Redesigning a nanobody against the B5 domain of phenylalanine--tRNA ligase

The starting design is a nanobody that sits across a loop and the neighboring helices of its target, the B5 domain of the phenylalanine--tRNA ligase beta subunit from Pseudoalteromonas translucida. Every structure and binding effect described here is computed, not measured.

Target sequence: PKVTEVRLRRSRLDRVIGHHIEDEKVTDILTRLGFNVKVENDSWSADVPSYRFDVRIEEDLIEEVARVYGYNSIPN

Starting nanobody: QLQLVESGGGLVQAGGSLRLSCTASGSSWRMGWFRQGPGKEREFVAVIKGLTGRTYYVDSVKGRFTISRDNAKNTLYLQMNSLKSEDTAVYYCAAEGSTFTGFDYWGKGTRVTVSS

Modelled complex:
């Protein structure tokens, strides 16, 4: 079985969410969702668990952070 | 508690089409379809994301099945075309809870039988 690795850039996350979330909070969210997370200079690298068929690209990680961090507080 | 009710299952000949519906009692960030064939484990079929609307499918149904949702009606659909006997299963609607777990809410299922 292949491990899916998805990279999440801080600048892209900030732009989509509309404000800055502390690095430690983003790392905590992703880790608690079951991702194996490595923190890099300008991004996170996440190994996606095999049961997450719906996480394949950066935008998918952004949606997970948005959902957990700001449930109902982020307009479409 | 979010409630999910599936409909649209039935008997269909191979090569035919069916459209499944799932009515939810409220909204959810993502919803999906799973299925369980005779003597098999429940497997992922398709999911649609709440924020982006992105869709993902298991490889065996790509190009044949289409997931969609009508947020105004809280209704999830699965259009199934070019059905094969291997698609015979109970199809379950599922919705994600608000937490760090996977799909927490499940319907009771609707039976699809594809005859050859």
């Amino acid at each position: 079985p292949k491990v899916t690795e998805v990279r999440l850039r801080r600048s892209r996350l900030d732009r989509v969410i509309g404000h800055h979330i502390e690095d430690e909070k983003v790392t905590d969210i992703l880790t608690r969702l079951g991702f194996n997370v490595k923190v890099e200079n300008d991004s996170w690298s996440a190994d996606v668990p095999s049961y997450r068929f719906d996480v394949r690209i950066e935008e998918d990680l952004i949606e997970e952070v948005a959902r957990v961090y700001g449930y109902n507080s982020i307009p479409n | 508690q979010l409630q999910l009710v599936e409909s649209g299952g039935g008997l269909v000949q191979a090569g035919g089409s069916l459209r499944l519906s799932c009515t939810a009692s409220g909204s959810s960030w993502r919803m999906g379809w799973f299925r369980q064939g005779p003597g098999k484990e429940r497997e992922f079929v398709a999911v649609i994301k709440g924020l982006t609307g992105r869709t993902y499918y298991v490889d065996s149904v790509k190009g044949r099945f289409t997931i969609s949702r009508d947020n105004a009606k809280n209704t999830l659909y699965l259009q199934m075309n070019s059905l094969k006997s291997e698609d015979t299963a109970v199809y379950y609607c599922a919705a994600e809870g608000s937490t760090f777990t996977g799909f927490d809410y499940w319907g009771k299922g609707t039976r699809v039988t594809v005859s050859s």

Residues are numbered sequentially along each chain, without an antibody numbering scheme. At the target loop, binder F44 rests against F53, while binder R30, V47, K49 and Y56 surround D54. On the adjoining helix, target D60 forms salt bridges with binder K49 and R54, and target R67 meets binder W29, E96 and T99. Binder F100 lies against target R32, L33 and V68. Each round makes substitutions in the working design, the best one so far, and is judged against it.

Round 1 makes T52Y+T99L+F100Y+G102D, and the variant is predicted to bind far more tightly. Binder T99 offered a backbone hydrogen bond to target R67, whereas leucine packs against both R67 and V68. Binder Y100 keeps the phenylalanine's partners, and D102 reaches target Y51 where glycine had no stable contact. Binder Y52 gives up the threonine's hydrogen bonds to target E63 and only grazes it. Added packing may outweigh that loss, but no single substitution can be credited. This becomes the working design.

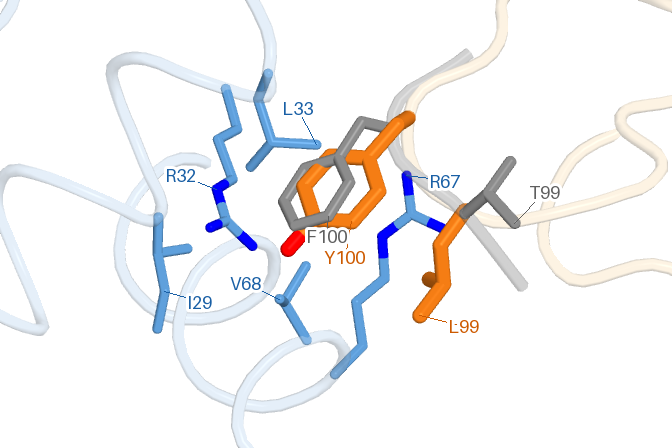
F100Y and T99L near target I29, R32, L33, R67 and V68, with old side chains in gray, new ones in orange and target residues in blue. The close-ups each come from a single predicted structure, whose polar contacts are dashed; the text goes by what most predictions agree on, which may be fewer bonds.

Round 2 tries W29L+R30L+K49H+Y52R, which underperforms badly in silico and is dropped. No reliable pose emerges, so only the old contacts can guide us. Binder R30 and K49 both formed salt bridges with target D54, K49 also paired with target D60, and binder W29 lay against target R67. Removing positive charges from this acidic patch is a plausible cause.

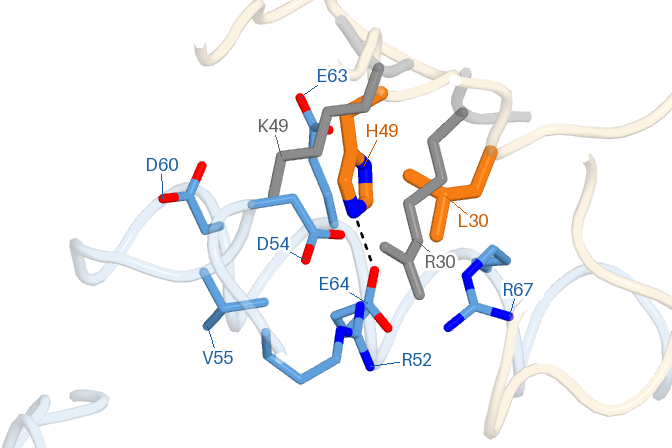
K49H and R30L with target R52, D54, D60, E63, E64 and R67.

In round 3, V47R is predicted to destabilize the complex severely. The binder's valine sat against target D54, and the arginine variant cannot be placed with confidence. Although arginine complements aspartate in charge, binder R30 and K49 already serve that residue, and there may be no room for another long, positive side chain. Valine stays.

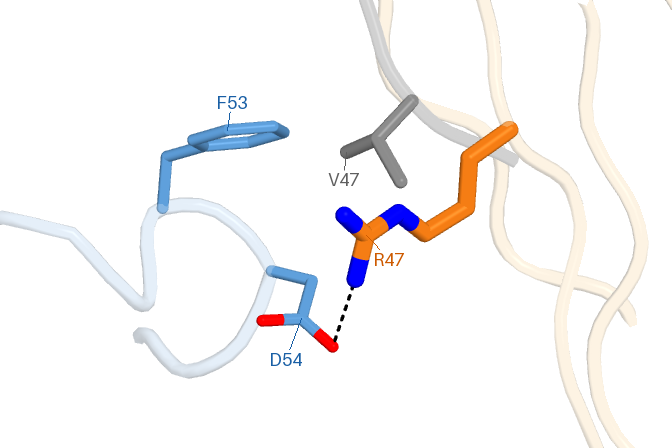
V47R beside target F53 and D54.

Round 4 combines K49Y+S98T+L99F+Y100F. The variant is predicted to bind much more weakly, has no dependable pose and is set aside. Tyrosine cannot reproduce the salt bridges from binder K49 to target D54 and D60. That is one likely cost, but the binder residues covering target V68 change too, so the blame cannot be assigned.

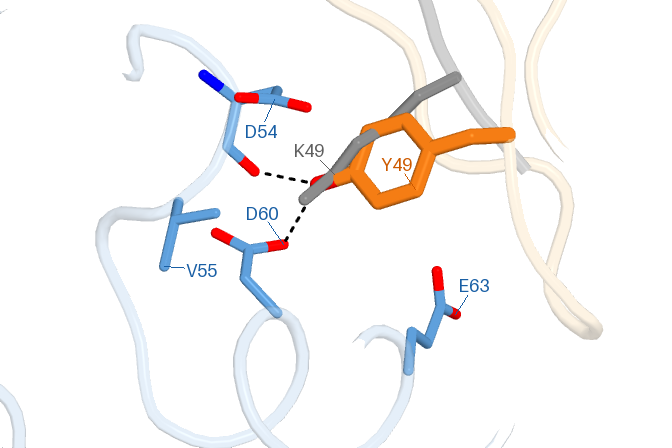
K49Y among target D54, V55, D60 and E63.

Round 5 tests L99W, which underperforms in silico. The binder's leucine touched target R67 and V68, while tryptophan retains only R67. A flat, bulky ring apparently fits the surface by V68 less well than a branched aliphatic chain, so leucine is kept.

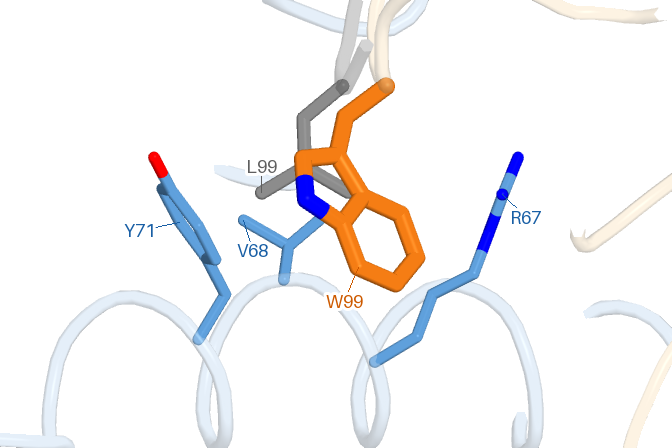
L99W next to target R67, V68 and Y71.

With Y56R in round 6, the nanobody is predicted to bind more weakly. Binder Y56 packed against target D54, R56 and D60 and hydrogen-bonded to D60. Arginine still touches target D54 and R56, but its contact with D60 becomes a salt bridge without the packing. The new charge pair may not repay the loss of the ring, particularly beside the target's own arginine. Tyrosine remains.

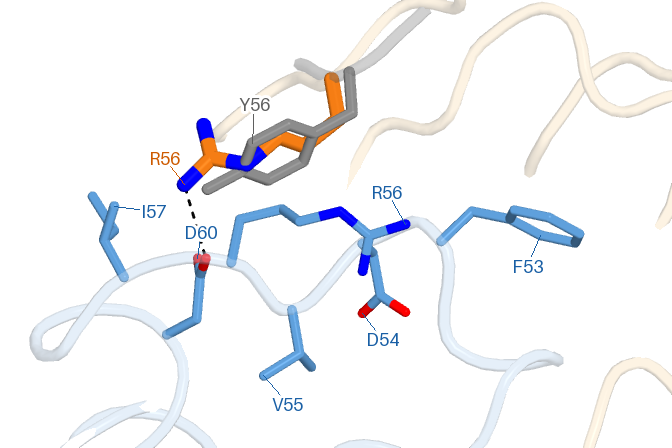
Y56R with target F53, D54, R56, I57 and D60.

Round 7 introduces Y52T+S98T+L99F+Y100F, a set predicted to destabilize the complex greatly. Binder T52 recovers its hydrogen bonds to target E63, and T98 reaches target Y71. However, binder F99 makes no lasting contact, F100 holds target V68 but loses R32 and L33, and binder K49 loses its salt bridge to target D54. The gains seem too small to cover these losses, and the set is discarded.

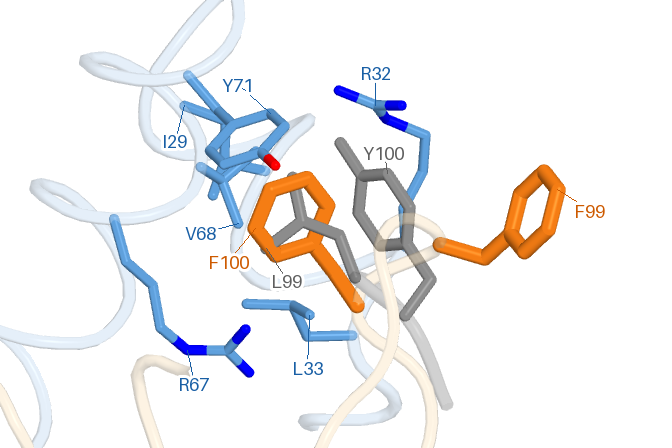
Y100F and L99F near target R32, L33, R67, V68 and Y71.

Round 8 makes W29D, which underperforms in silico and is not kept. Binder W29 lay against target R67, a favorable type of pairing between an aromatic ring and a positive group. Aspartate could in principle form a salt bridge there, but it finds no stable partner. Binder L99 gains a backbone hydrogen bond to target R67, apparently too little compensation.

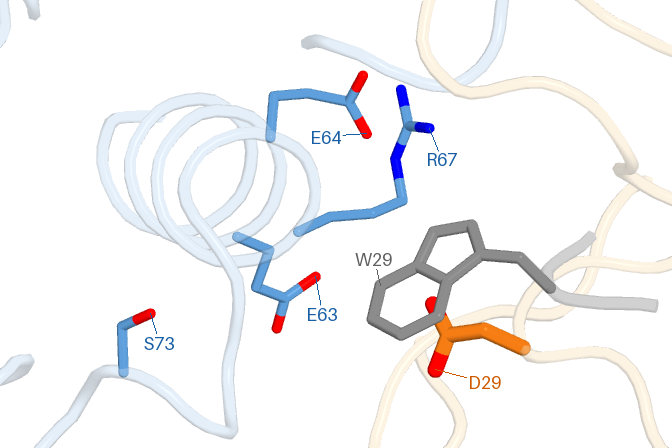
W29D with target E63, E64, R67 and S73.

In round 9, the Y100W variant is predicted to bind more weakly. Tryptophan touches target R32, L33 and V68 just as tyrosine did, and binder L99 adds a backbone hydrogen bond to target R67. The contacts do not explain this result. The working design retains Y100.

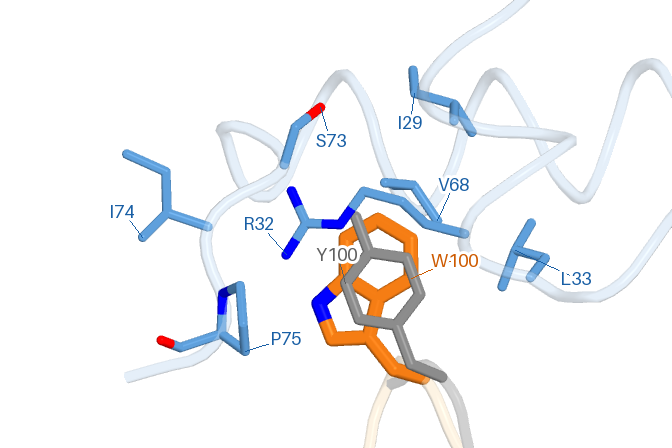
Y100W among target I29, R32, L33, V68 and I74.

Round 10 tests Y52K, which is predicted to stabilize the complex. Where the binder's tyrosine only brushed target E63, lysine forms a salt bridge with target E59. Target E63 also gains packing from binder W29 and a salt bridge from binder K49. A flexible, positive side chain appears to suit this acidic stretch of helix, putting a nearly idle position to use. K52 joins the working design.

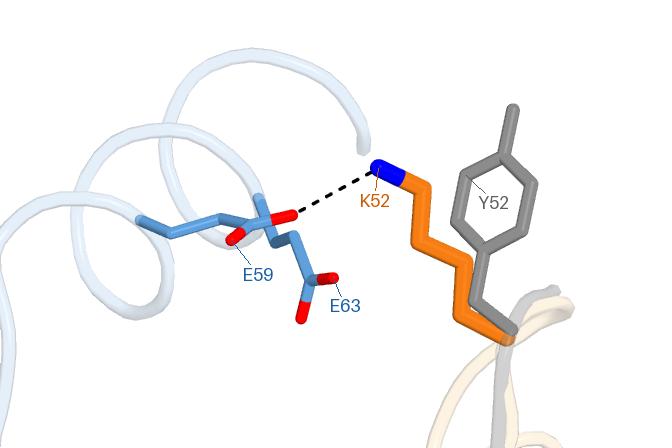
Y52K beside target E59 and E63.

Round 11 brings V47K+K52R+R54F+Y56F, and the variant underperforms by a wide margin in silico. Its placement is uncertain. Binder R54 had formed salt bridges with target E59, D60 and E63, and binder Y56 a hydrogen bond with D60, none of which a phenylalanine side chain can supply. Lysine at binder position 47 may also repeat the trouble seen with arginine. None of these is carried forward.

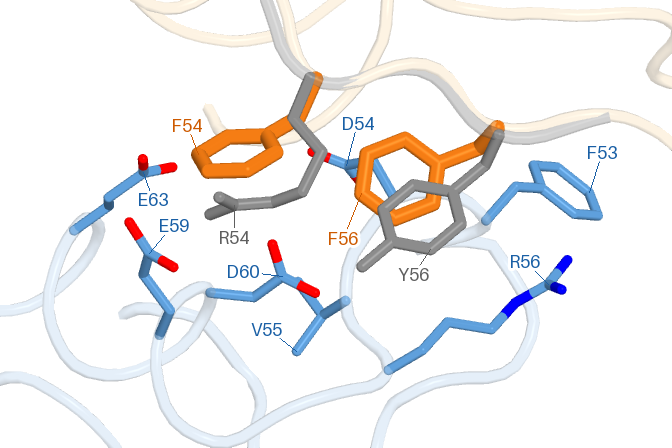
Y56F and R54F, with the variant laid onto the earlier design's pose, near target D54, R56, E59, D60 and E63.

Round 12 takes R54F alone, and the nanobody is predicted to bind far more weakly. Phenylalanine rests against target E63, but the arginine's salt bridges are gone, as is the one between binder K52 and target E59. This substitution is enough for a large loss by itself, which suggests that the acidic helix needs a charged partner here. Binder R54 is retained.

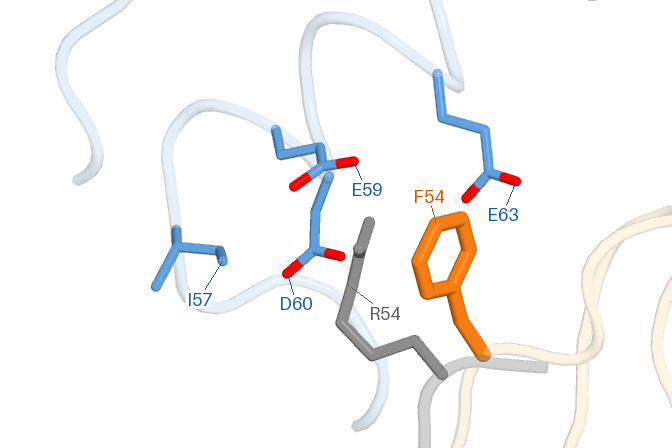
R54F with target I57, E59, D60 and E63.

Round 13 applies Y56R again, now with binder K52 present, and it is predicted to destabilize the complex. As before, a salt bridge replaces the packing and hydrogen bond at target D60. Binder K49 also loses its pairing with target E63. The agreement between backgrounds strengthens the case for tyrosine, which stays.

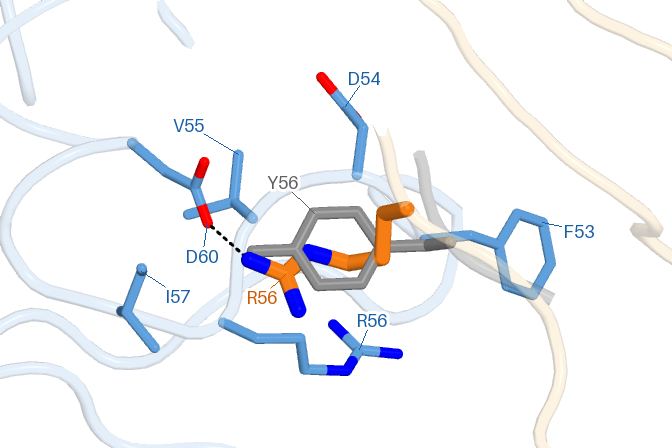
Y56R beside target F53, D54, R56 and D60.

In round 14, E96I+L99F+Y100F+D104N underperforms in silico. Binder E96 had a salt bridge with target R67, which isoleucine hardly reaches. Binder F99 makes a backbone hydrogen bond to R67 but lacks the leucine's packing on target R67, V68 and Y71, and binder F100 has no persistent contact. Binder position 104 is off the interface before and after. Lost hydrophobic packing is a reasonable explanation, and the working design is unchanged.

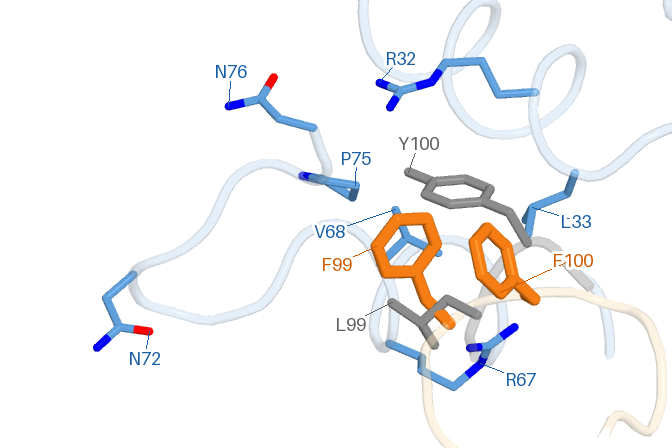
L99F and Y100F with target R32, L33, R67, V68 and N72.

Round 15 tries Y56H, giving a variant predicted to bind more weakly. Histidine preserves the hydrogen bond to target D60 and the packing on target D54 and R56, and it adds a hydrogen bond to the D54 backbone. Like arginine, though, it no longer packs against D60. That shared loss may be why the larger tyrosine ring is preferred. Histidine is not adopted.

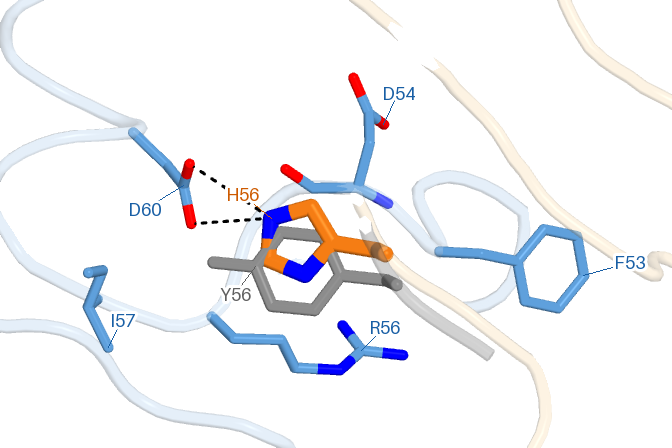
Y56H near target F53, D54, R56, I57 and D60.

Round 16 makes R54Y+Y56W+L99I+Y100P, which is predicted to destabilize the complex sharply and is rejected. There is no trustworthy pose to inspect. The set removes the charge that binder R54 offered target E59, D60 and E63, along with the ring that binder Y100 laid over target R32, L33 and V68. Proline may also distort the binder loop, though these effects cannot be separated.

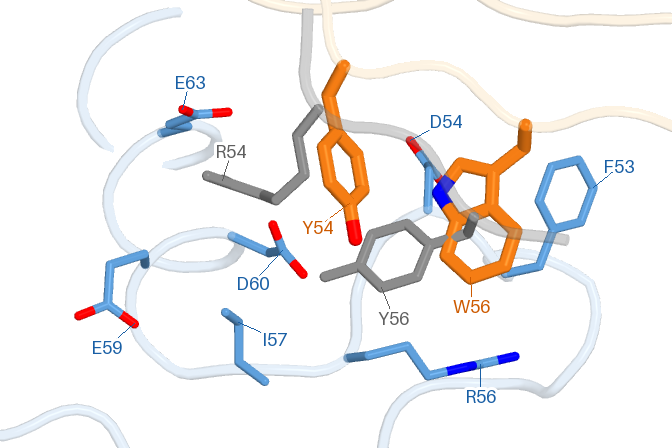
Y56W and R54Y among target D54, R56, E59, D60 and E63.

Round 17 tests E96L, which outperforms the working design in silico. The binder's glutamate formed a salt bridge with target R67, and leucine packs against that residue instead. Binder R30 gains a salt bridge with target E64 and binder L99 a backbone hydrogen bond to R67, while some contacts lapse, including binder K49 with target E63. Glutamate lay near target E64 in the starting design, so removing its charge may ease repulsion and free R30 to pair there. Isoleucine also removed that charge in round 14, but it scarcely met R67 and came with other substitutions. L96 is carried forward.

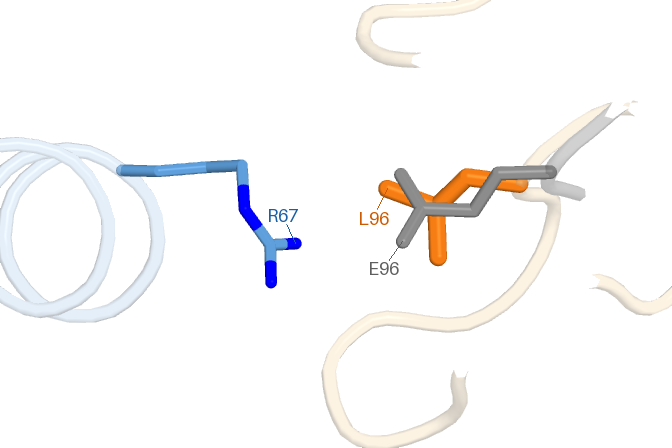
E96L beside target R67.

Round 18 returns to W29D, now alongside binder L96, and the variant is predicted to bind more weakly. Tryptophan covered target E63 and R67. Aspartate touches R67 this time, but it forms no salt bridge and loses E63. A small, negative side chain seems a poor replacement for a broad ring so near the target's glutamates, and binder W29 stays.

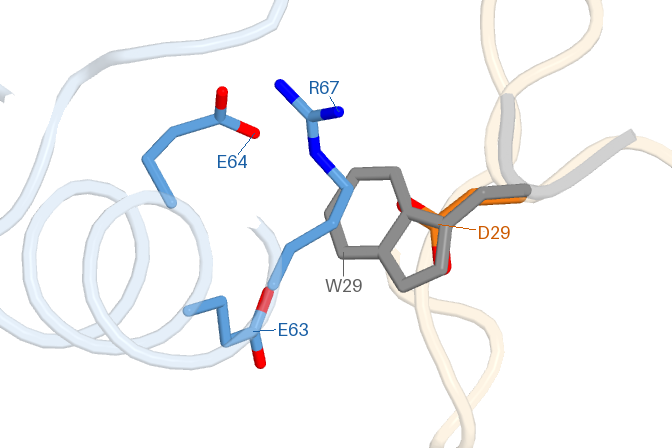
W29D near target E63, E64 and R67.

Round 19 combines R30Q+K49N+R54L+Y56T and underperforms heavily in silico. The variant has no convincing pose and is dropped. Binder R30, K49 and R54 had between them formed salt bridges with target D54, D60, E63 and E64. Neutralizing them while removing the ring of binder Y56 probably dismantles the charged center of the interface.

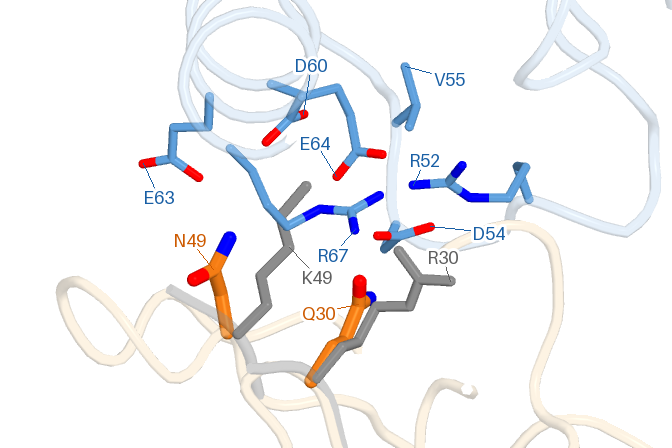
R30Q and K49N, with the variant laid onto the earlier design's pose, near target R52, D54, D60, E63, E64 and R67.

The best design overall is the one from round 17, which carries T52K+E96L+T99L+F100Y+G102D relative to the start. It is predicted to bind far more tightly than the starting nanobody, and its interface is modelled with confidence.

Final nanobody: QLQLVESGGGLVQAGGSLRLSCTASGSSWRMGWFRQGPGKEREFVAVIKGLKGRTYYVDSVKGRFTISRDNAKNTLYLQMNSLKSEDTAVYYCAALGSLYTDFDYWGKGTRVTVSS

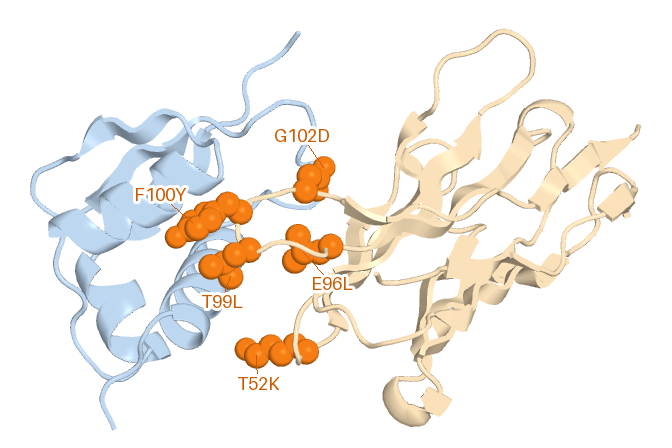
The whole final complex, with the target in pale blue, the binder in pale orange and the side chains that differ from the start as orange spheres.

Against this target, the predictions favor positive side chains placed to meet the acidic surface formed by target D54, E59, D60, E63 and E64. Binder R30, K49, K52 and R54 fill that role. Single substitutions support K52 and R54, whereas the case for R30 and K49 rests on their contacts and on combined changes. Positive charge does not help everywhere: beside target D54, the binder does better with a small valine at 47 and a tyrosine at 56, which both packs against and hydrogen-bonds to target D60.

Around target R67 and V68, the predictions favor well-fitted hydrophobic packing, with tryptophan at binder position 29 and leucines at 96 and 99. Tyrosine at binder position 100 extends that coverage to target R32 and L33 and hydrogen-bonds to target N72. Binder F44 on target F53 and binder D102 by target Y51 and R52 complete the interface, though neither is tested alone. The predictions argue against stripping the binder's positive cluster, putting arginine at 47, using arginine or histidine at 56, placing an acid at 29 or 96, and enlarging 99 or 100 to tryptophan.